# Side-chain swaps in a minibinder against a Bacillales dehydrogenase

The target was a dehydrogenase from Bacillales.

Target sequence: MSQLYRITRAFQENGESEASGISLEECKAYFASKPDFTYTTVFTVKGQTTMSIEGEFFMWSFGEAQIPFRHFQGDIYVSGTNKAVIPIMMEVAGDLRADVAEA

Starting binder: DKEEERREFRRLFLFILESFESLRKQGIPLDDEEDEALEIFKRFKNSGELSEDEVQMALFYLLLIYSELQEELNQ

Predicted complex (target, then binder):
Amino acid sequence: MSQLYRITRAFQENGESEASGISLEECKAYFASKPDFTYTTVFTVKGQTTMSIEGEFFMWSFGEAQIPFRHFQGDIYVSGTNKAVIPIMMEVAGDLRADVAEA
Amino acid sequence: DKEEERREFRRLFLFILESFESLRKQGIPLDDEEDEALEIFKRFKNSGELSEDEVQMALFYLLLIYSELQEELNQ
Repeated sequence: MSQLYRITRAFQENGESEASGISLEECKAYFASKPDFTYTTVFTVKGQTTMSIEGEFFMWSFGEAQIPFRHFQGDIYVSGTNKAVIPIMMEVAGDLRADVAEA
Repeated sequence: DKEEERREFRRLFLFILESFESLRKQGIPLDDEEDEALEIFKRFKNSGELSEDEVQMALFYLLLIYSELQEELNQ
């Protein structure tokens, strides 16, 4: 697997804030405005065994592919395996006033 | 009960790790990062040191790797 990335506010200067990341509500509102993202609470992979996990996922549709952006504890996690995700990942980070870092 | 939830998360974690080992034994090569991650997660499965939050992220990471390995099998 290529690098796992996170979209995070953790590196921003701490002037007055109690550390807070990207809230789930902010994340839901943001992705609701994005036509290529679909919210789901279950990520499923079909294979020799079908496996699912629960969580907060914003699935990016790119052609026939679905790439999860997972919100967890104030960060958004994204796999960089499909390099087509890099531009949208950078766009999301900018729109949320966040940074992209190695997870 | 928090202890029961931890046991259920550990069972799922071990199940995913065993699924990886099965795919690896079928001859799918892992890259160096995947091997490192798998070895780290194996060390944690028996420790009892992972919090529920760490298990949740480990499961996501492992499921992403599983998806890539499944695609390689189907090639």

Nothing here comes from binding measurements; every structure and outcome is a prediction.

## Trial 1: Gln26 to Asn and Phe60 to Ser

Gln26, in the binder's first helix, hydrogen-bonded to target Gln48. Phe60, in its third helix, lay against target Phe43, Ile53, Phe57, Pro68 and Arg70. Together the swaps were predicted to be deleterious, and the starting design remained the parent sequence. The variant could not be placed reliably on the target. Serine probably left a largely hydrophobic site unfilled, although the shorter Asn26 may also have mattered.

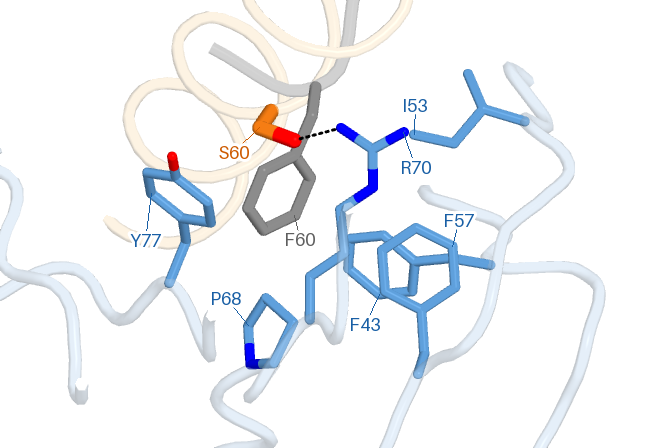
Phe60 to Ser near target Phe43, Ile53, Phe57 and Arg70, with the old side chain gray, the new one orange and target residues blue. The close-ups each come from a single predicted structure, whose polar contacts are dashed; some don't hold up in repeat predictions, and the text doesn't count them.

## Trial 2: Glu33 to Ile and Leu63 to Gln

Glu33, in the binder's second helix, only grazed target Met1, whereas Leu63, in the third, nestled among target Phe43, Val45, Met51, Ser52 and Ile53. This variant was predicted to bind more weakly and was dropped. No dependable binding arrangement emerged. The likelier cause was Gln63, since burying an amide among greasy side chains costs it hydrogen bonds to water.

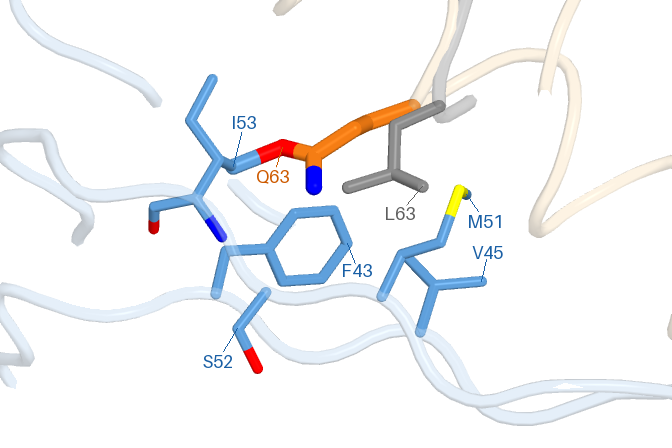
Leu63 to Gln beside target Phe43, Val45, Met51 and Ile53.

## Trial 3: Gln56 to Ile and Met57 to Ile

On the binder's third helix, Gln56 hydrogen-bonded to target Arg70 through both backbone and side chain, and touched target Phe72. Binder Met57 rested on target Arg70, Phe72 and Tyr77. The pair was predicted to be neutral, so the parent sequence stood. Ile56 kept the backbone bond and the Phe72 contact, while Ile57 still reached both aromatic rings. Their side-chain contacts with Arg70 vanished, suggesting that these were dispensable here.

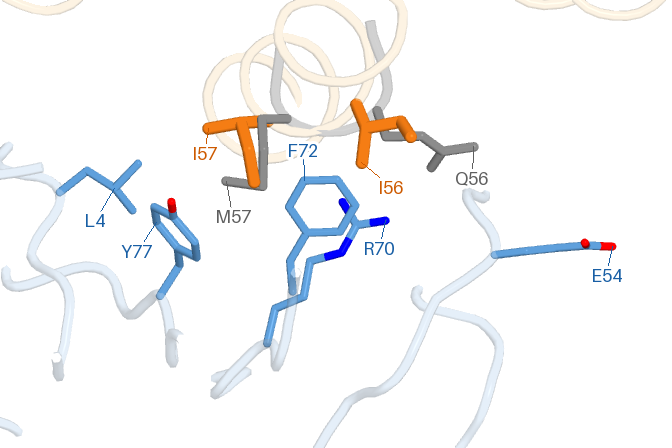
Gln56 to Ile and Met57 to Ile near target Arg70, Phe72 and Tyr77.

## Trial 4: Glu18 to Ser and Gly48 to Asp

Neither Glu18, in the binder's first helix, nor Gly48, in a binder loop, had a persistent contact with the target. The result was a predicted gain, and both swaps entered the parent sequence. Ser18 only brushed target Gln48, and Asp48 stayed clear of the interface. Elsewhere, binder Leu12 met target Met51 and binder Glu36 met target Met1, while the binder's Gln26 and Ile65 lost their contacts. A small shift in seating may have helped, but neither swap could be credited individually.

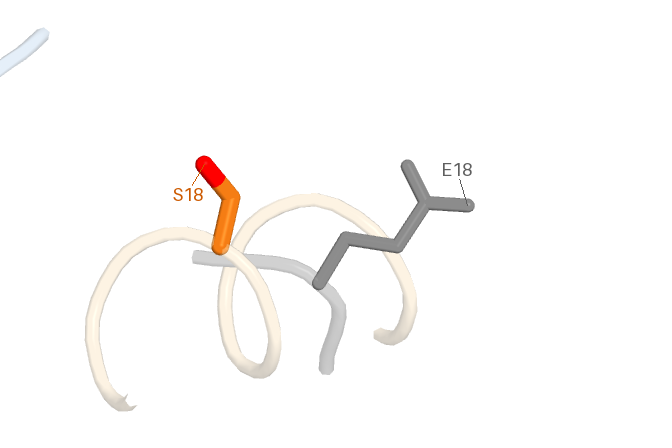
Glu18 to Ser, with the old binder overlaid on the new pose and no target residue near enough to draw.

## Trial 5: Ser19 to Thr and Phe60 to Tyr

Ser19, in the binder's first helix, hydrogen-bonded to target Gln48, and binder Phe60 occupied the site around target Phe43, Ile53 and Phe57. These swaps were predicted to weaken binding and were not kept. The modelled complex was too uncertain to read contacts from. Tyrosine's hydroxyl may have lacked room or a partner in that site, though threonine's extra methyl could also have interfered.

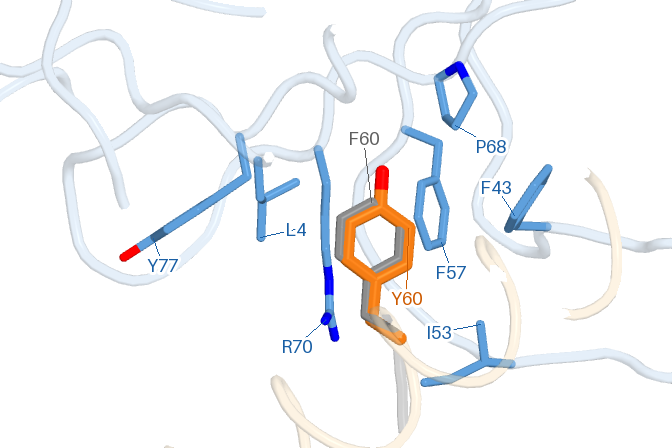
Phe60 to Tyr among target Phe43, Ile53, Phe57, Pro68 and Arg70.

## Trial 6: Glu36 to Lys

Glu36, in the binder's second helix, leaned on target Met1 and hydrogen-bonded to its backbone. Reversing the charge was predicted to be neutral, leaving the parent sequence unchanged. Lys36 bonded to the backbone of target Ser2 instead, and binder Gln56 lost touch with target Phe72. The end of the target chain apparently offered a backbone partner for either charge.

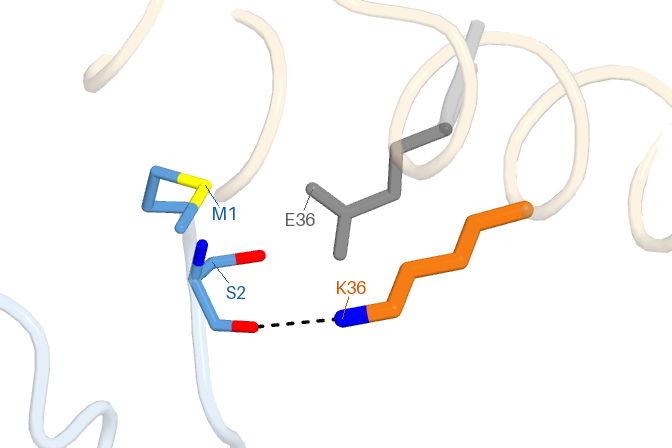
Glu36 to Lys next to target Met1 and Ser2.

## Trial 7: Tyr61 to Glu

Tyr61, in the binder's third helix, lay against target Met1 and Leu4. With this single swap the binder was predicted to bind much more tightly, and Glu61 joined the parent sequence. It touched the same target residues, so the contacts alone did not explain the gain. A slimmer side chain may have fitted better, or its negative charge may have suited the nearby amino terminus, although no salt bridge was seen.

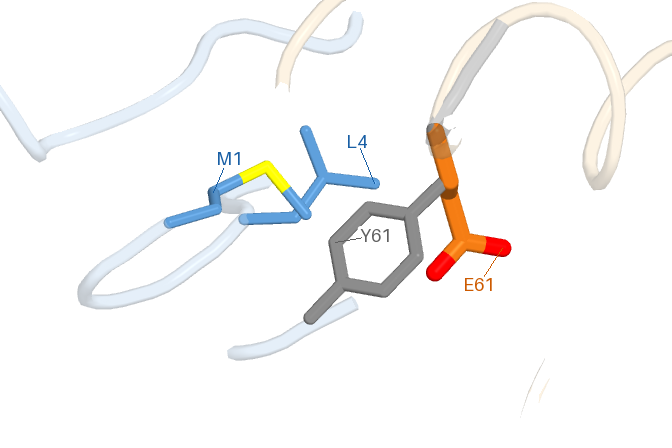
Tyr61 to Glu beside target Met1 and Leu4.

## Trial 8: Asp53 to Arg and Leu64 to Asp

Both positions lay on the binder's third helix. Asp53 touched target Phe72 and hydrogen-bonded to target Gln73, while Leu64 sat against target Met1, Phe43, Pro68 and Ser79. A large predicted loss followed, and the pair was discarded. The variant found no convincing position on the target. Asp64 would have pressed a charge onto a mostly nonpolar surface, a plausible cause, though this trial could not separate it from Arg53.

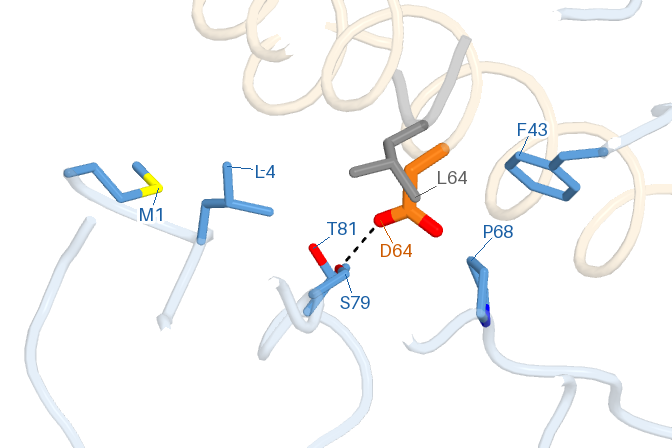
Leu64 to Asp near target Met1, Phe43, Pro68 and Ser79.

## Trial 9: Leu59 to Phe and Leu64 to Pro

Binder Leu59 made only glancing contact with target Ile53, while binder Leu64, further along the third helix, covered the patch around target Phe43 and Pro68. The combination was predicted to be strongly deleterious and was set aside. Its placement was unreliable. Proline lacks the backbone hydrogen that a helix needs, so it may have bent the main binding helix as well as removing leucine's packing. The bulkier Phe59 could have added to the loss.

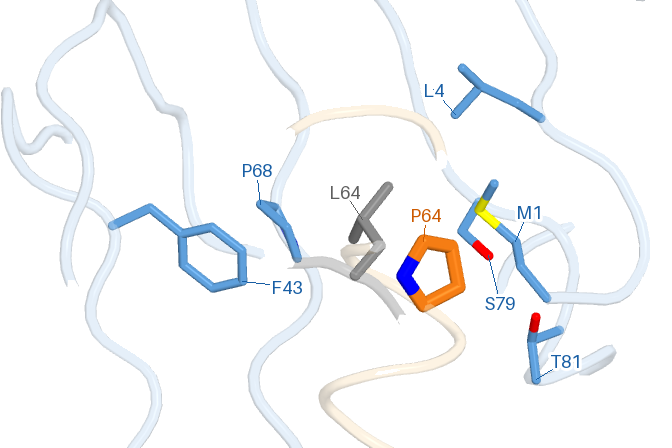
Leu64 to Pro near target Met1, Phe43, Pro68 and Ser79, with the variant overlaid on the parent's pose.

## Trial 10: Leu12 to Phe and Gln56 to Leu

Leu12, in the binder's first helix, touched target Met51. Binder Gln56 lay on target Phe72 and bonded through its backbone to target Arg70. Weaker binding was predicted, so neither swap was retained. Phe12 still met Met51 and Leu56 kept the backbone bond, but the Phe72 contact disappeared, as did the bond from binder Glu36 to target Met1. Isoleucine had been tolerated at position 56, so side-chain shape or crowding by Phe12 seemed likelier causes than lost polarity.

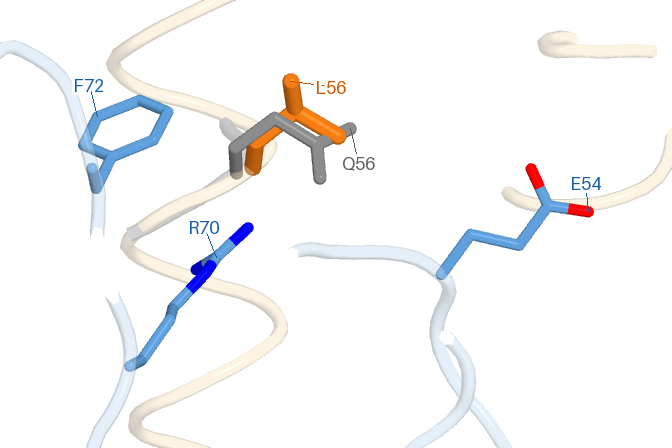
Gln56 to Leu beside target Glu54, Arg70 and Phe72.

## Trial 11: Glu33 to Ser and Leu73 to Asp

Binder Glu33 skimmed target Met1, and Leu73, near the end of the binder's third helix, skimmed target Gln48. The outcome was a predicted loss, and the parent sequence stayed. Neither new residue held a contact, and binder Gln70 lost its hydrogen bond to the backbone of target Gln48. Aspartate is poorly suited to a helix's carboxyl end and may have loosened it, though Ser33 could have contributed.

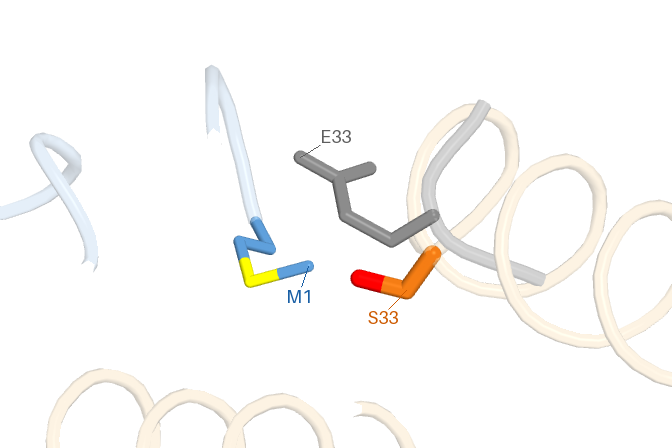
Glu33 to Ser near target Met1.

## Trial 12: Ser18 to Pro and Leu63 to Gln

Binder Ser18 lay just within reach of target Gln48, and binder Leu63 filled the site around target Phe43, Val45, Met51 and Ile53. This variant was predicted to bind far more weakly and was rejected. As in trial 2, no trustworthy complex emerged. Gln63 was common to both, strengthening the inference that the site needed a hydrophobic side chain. Pro18 may also have distorted the first helix.

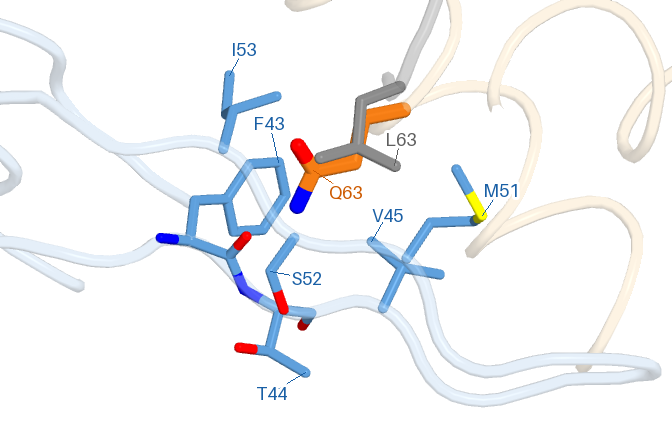
Leu63 to Gln near target Phe43, Val45, Met51 and Ile53, with the variant overlaid on the parent's pose.

## Trial 13: Asp53 to Ser and Phe60 to Trp

Binder Asp53 contacted target Phe72 and Gln73, and binder Phe60 sat between target Phe43, Ile53, Phe57, Pro68 and Arg70. The swaps brought a large predicted loss and were not carried forward. Ser53 preserved the Phe72 contact and the Gln73 hydrogen bond, while Trp60 kept phenylalanine's neighbours and added target Tyr77. However, binder Gln56 lost its backbone bond to target Arg70, and binder Leu64 left target Ser79. The larger ring may have wedged the helix out of position, although it was not tested alone.

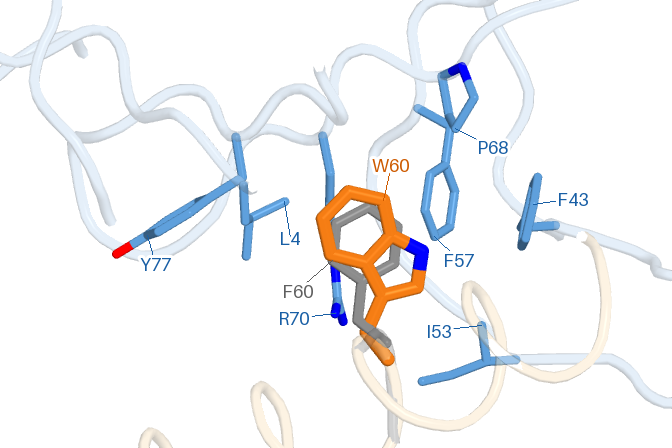
Phe60 to Trp among target Phe43, Ile53, Phe57, Arg70 and Tyr77.

## Trial 14: Phe15 to Pro and Asp53 to Arg

Phe15, in the binder's first helix, rested on target Thr49 and Met51, while binder Asp53 met target Phe72 and Gln73. The pair was predicted to be beneficial, and both became part of the parent sequence.

Pro15 kept the same neighbours. Arg53 lay on target Phe72, hydrogen-bonded to target Tyr77 and the backbone of target Gln73, and formed a salt bridge with target Asp75. Binder Glu52 also engaged target Phe72 and Gln73, and binder Arg11 bonded to the backbone of target Ser52. Arginine's reach and positive charge plausibly suited Asp75, though Pro15 may have shared the credit. In hindsight, Asp64 looked the likelier cause of the loss in trial 8.

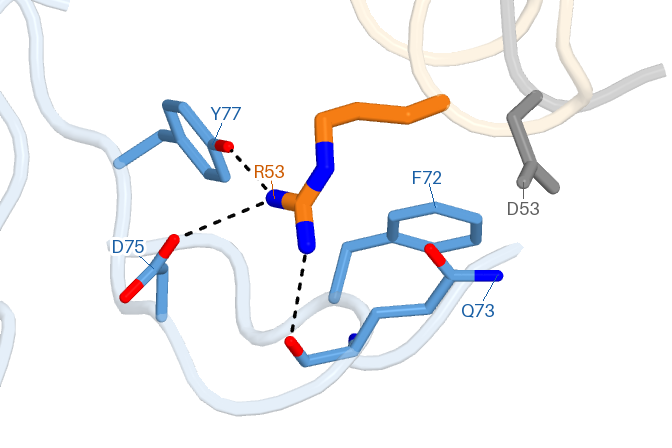
Asp53 to Arg beside target Phe72, Gln73, Asp75 and Tyr77.

## Trial 15: Ser67 to Met

Ser67, in the binder's third helix, touched target Val45. Methionine was predicted to be neutral and was not adopted. It reached target Phe43 as well, but the binder's Tyr66 and Leu73 lost contacts with target Gln48, and binder Gln56 no longer packed against target Arg70. The extra hydrophobic contact may have been offset by these losses.

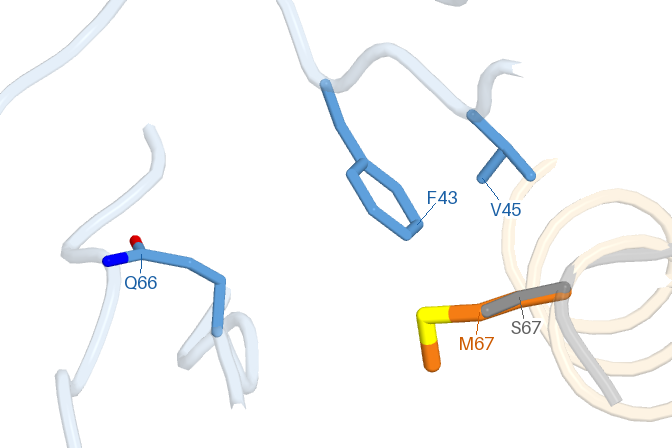
Ser67 to Met near target Phe43 and Val45.

## Trial 16: Glu61 to Tyr and Gln70 to His

Binder Glu61 lay against target Met1 and Leu4. Gln70, later in the same helix, touched target Gly47 and hydrogen-bonded to the backbone of target Gln48. Predicted binding fell sharply, and the parent sequence was retained. Tyr61 only grazed target Ser2, His70 kept Gly47 but lost the hydrogen bond, and several first-helix contacts disappeared. Undoing the swap from trial 7 probably explained much of this, with His70 possibly adding to it.

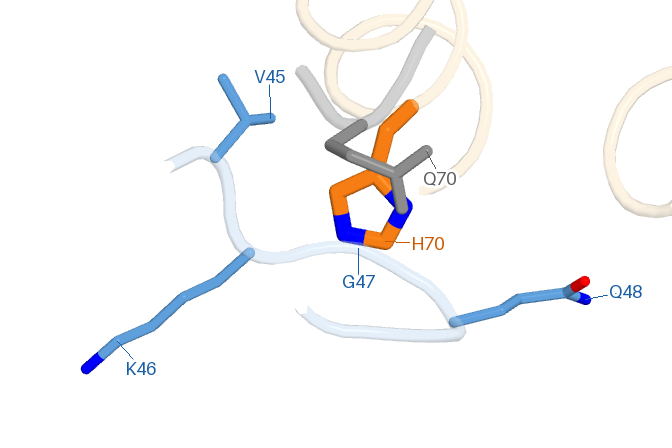
Gln70 to His beside target Val45, Lys46, Gly47 and Gln48.

## Trial 17: Asp32 to Glu

Asp32, in the binder's second helix, had no lasting contact with the target. The swap was predicted to be neutral and was not kept. Glu32 also stayed away from the interface, so lengthening the side chain at constant charge presumably had little to affect.

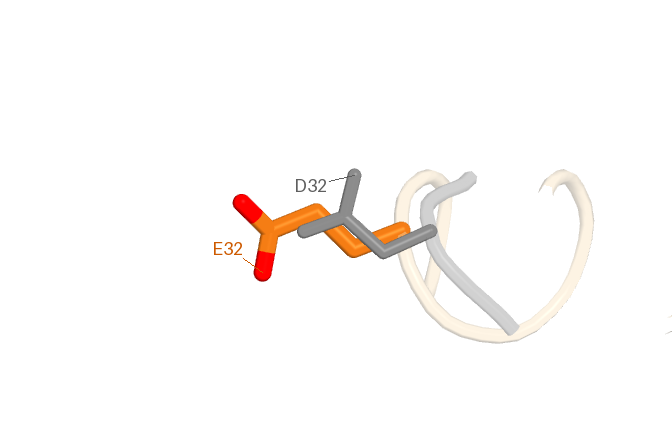
Asp32 to Glu, with no target residue near enough to draw.

## Trial 18: Asn46 to Asp

Asn46, also in the binder's second helix, lay clear of the target. Predicted binding was essentially unchanged, and the parent sequence stood. Asp46 found no target partner, its new charge probably being too distant to matter.

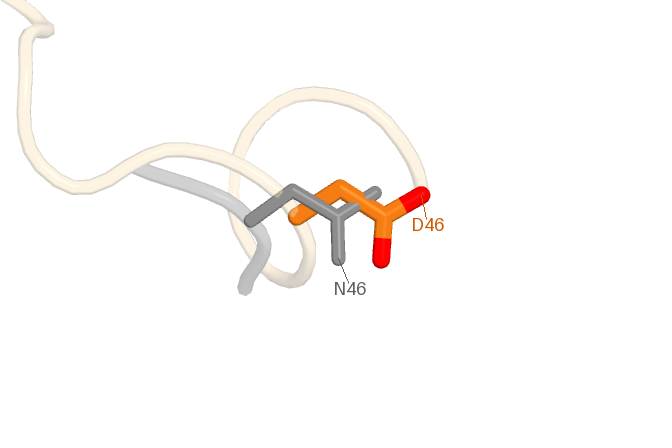
Asn46 to Asp, with no target residue close enough to show.

## Trial 19: Gln56 to Glu and Ser67 to Met

Binder Gln56 hydrogen-bonded to target Arg70 and lay against it and target Phe72, while binder Ser67 touched target Val45. Together the swaps were predicted to be neutral, and neither was adopted. Glu56 formed a salt bridge with Arg70 while keeping the backbone bond, and Met67 again reached target Phe43. Since Met67 alone had been neutral, the salt bridge apparently added little, perhaps because it only replaced an existing hydrogen bond.

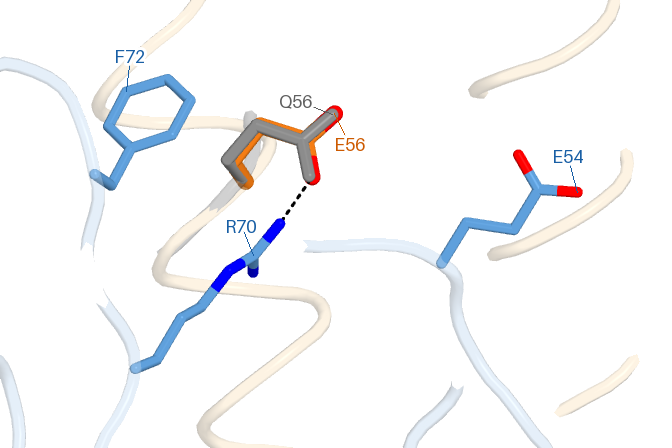
Gln56 to Glu near target Glu54, Arg70 and Phe72.

## The final design

The best design came from trial 14 and carried Phe15 to Pro, Glu18 to Ser, Gly48 to Asp, Asp53 to Arg and Tyr61 to Glu. It was predicted to bind far more tightly than the starting design, with a confidently modelled interface.

Final binder: DKEEERREFRRLFLPILSSFESLRKQGIPLDDEEDEALEIFKRFKNSDELSEREVQMALFELLLIYSELQEELNQ

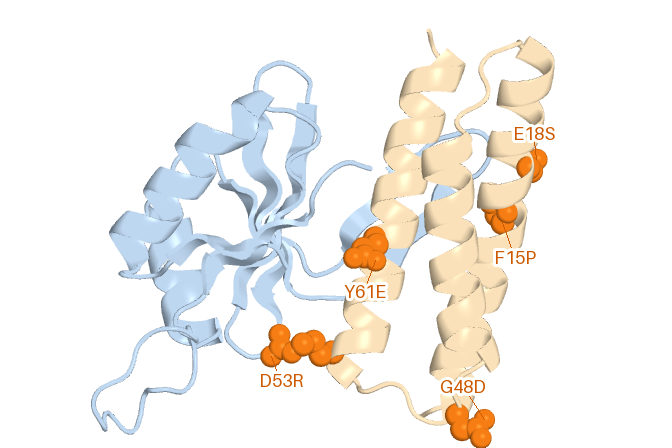
The whole final complex, with the target pale blue, the binder pale orange and side chains that differ from the start as orange spheres.

## What the predictions favored against this target

The binder's third helix carried most of the interface. The predictions favored keeping its hydrophobic centre: Phe60 against target Phe43, Ile53, Phe57 and Pro68, Leu63 against target Val45 and Met51, and Leu64 against target Met1 and Phe43. Every variant altered at these positions was a predicted loss, although each carried a second swap.

Around that centre, they favored polar side chains. The clearest case was binder Glu61 in place of tyrosine beside target Met1 and Leu4. Binder Arg53, reaching target Asp75 and Tyr77, was favored in company with Pro15. At the helix's far end, binder Tyr66 and Gln70 supplied hydrogen bonds to the backbone of the target loop around Gln48, while the first helix covered target Met51 with Leu12 and Pro15. Binder positions 32, 36, 46 and 67 tolerated the swaps tried.

The predictions argued against polar residues at binder positions 63 and 64, proline at 64, and a smaller or larger side chain at 60. Extra contacts were no guarantee either, since neither Met67 nor the Glu56 salt bridge improved predicted binding.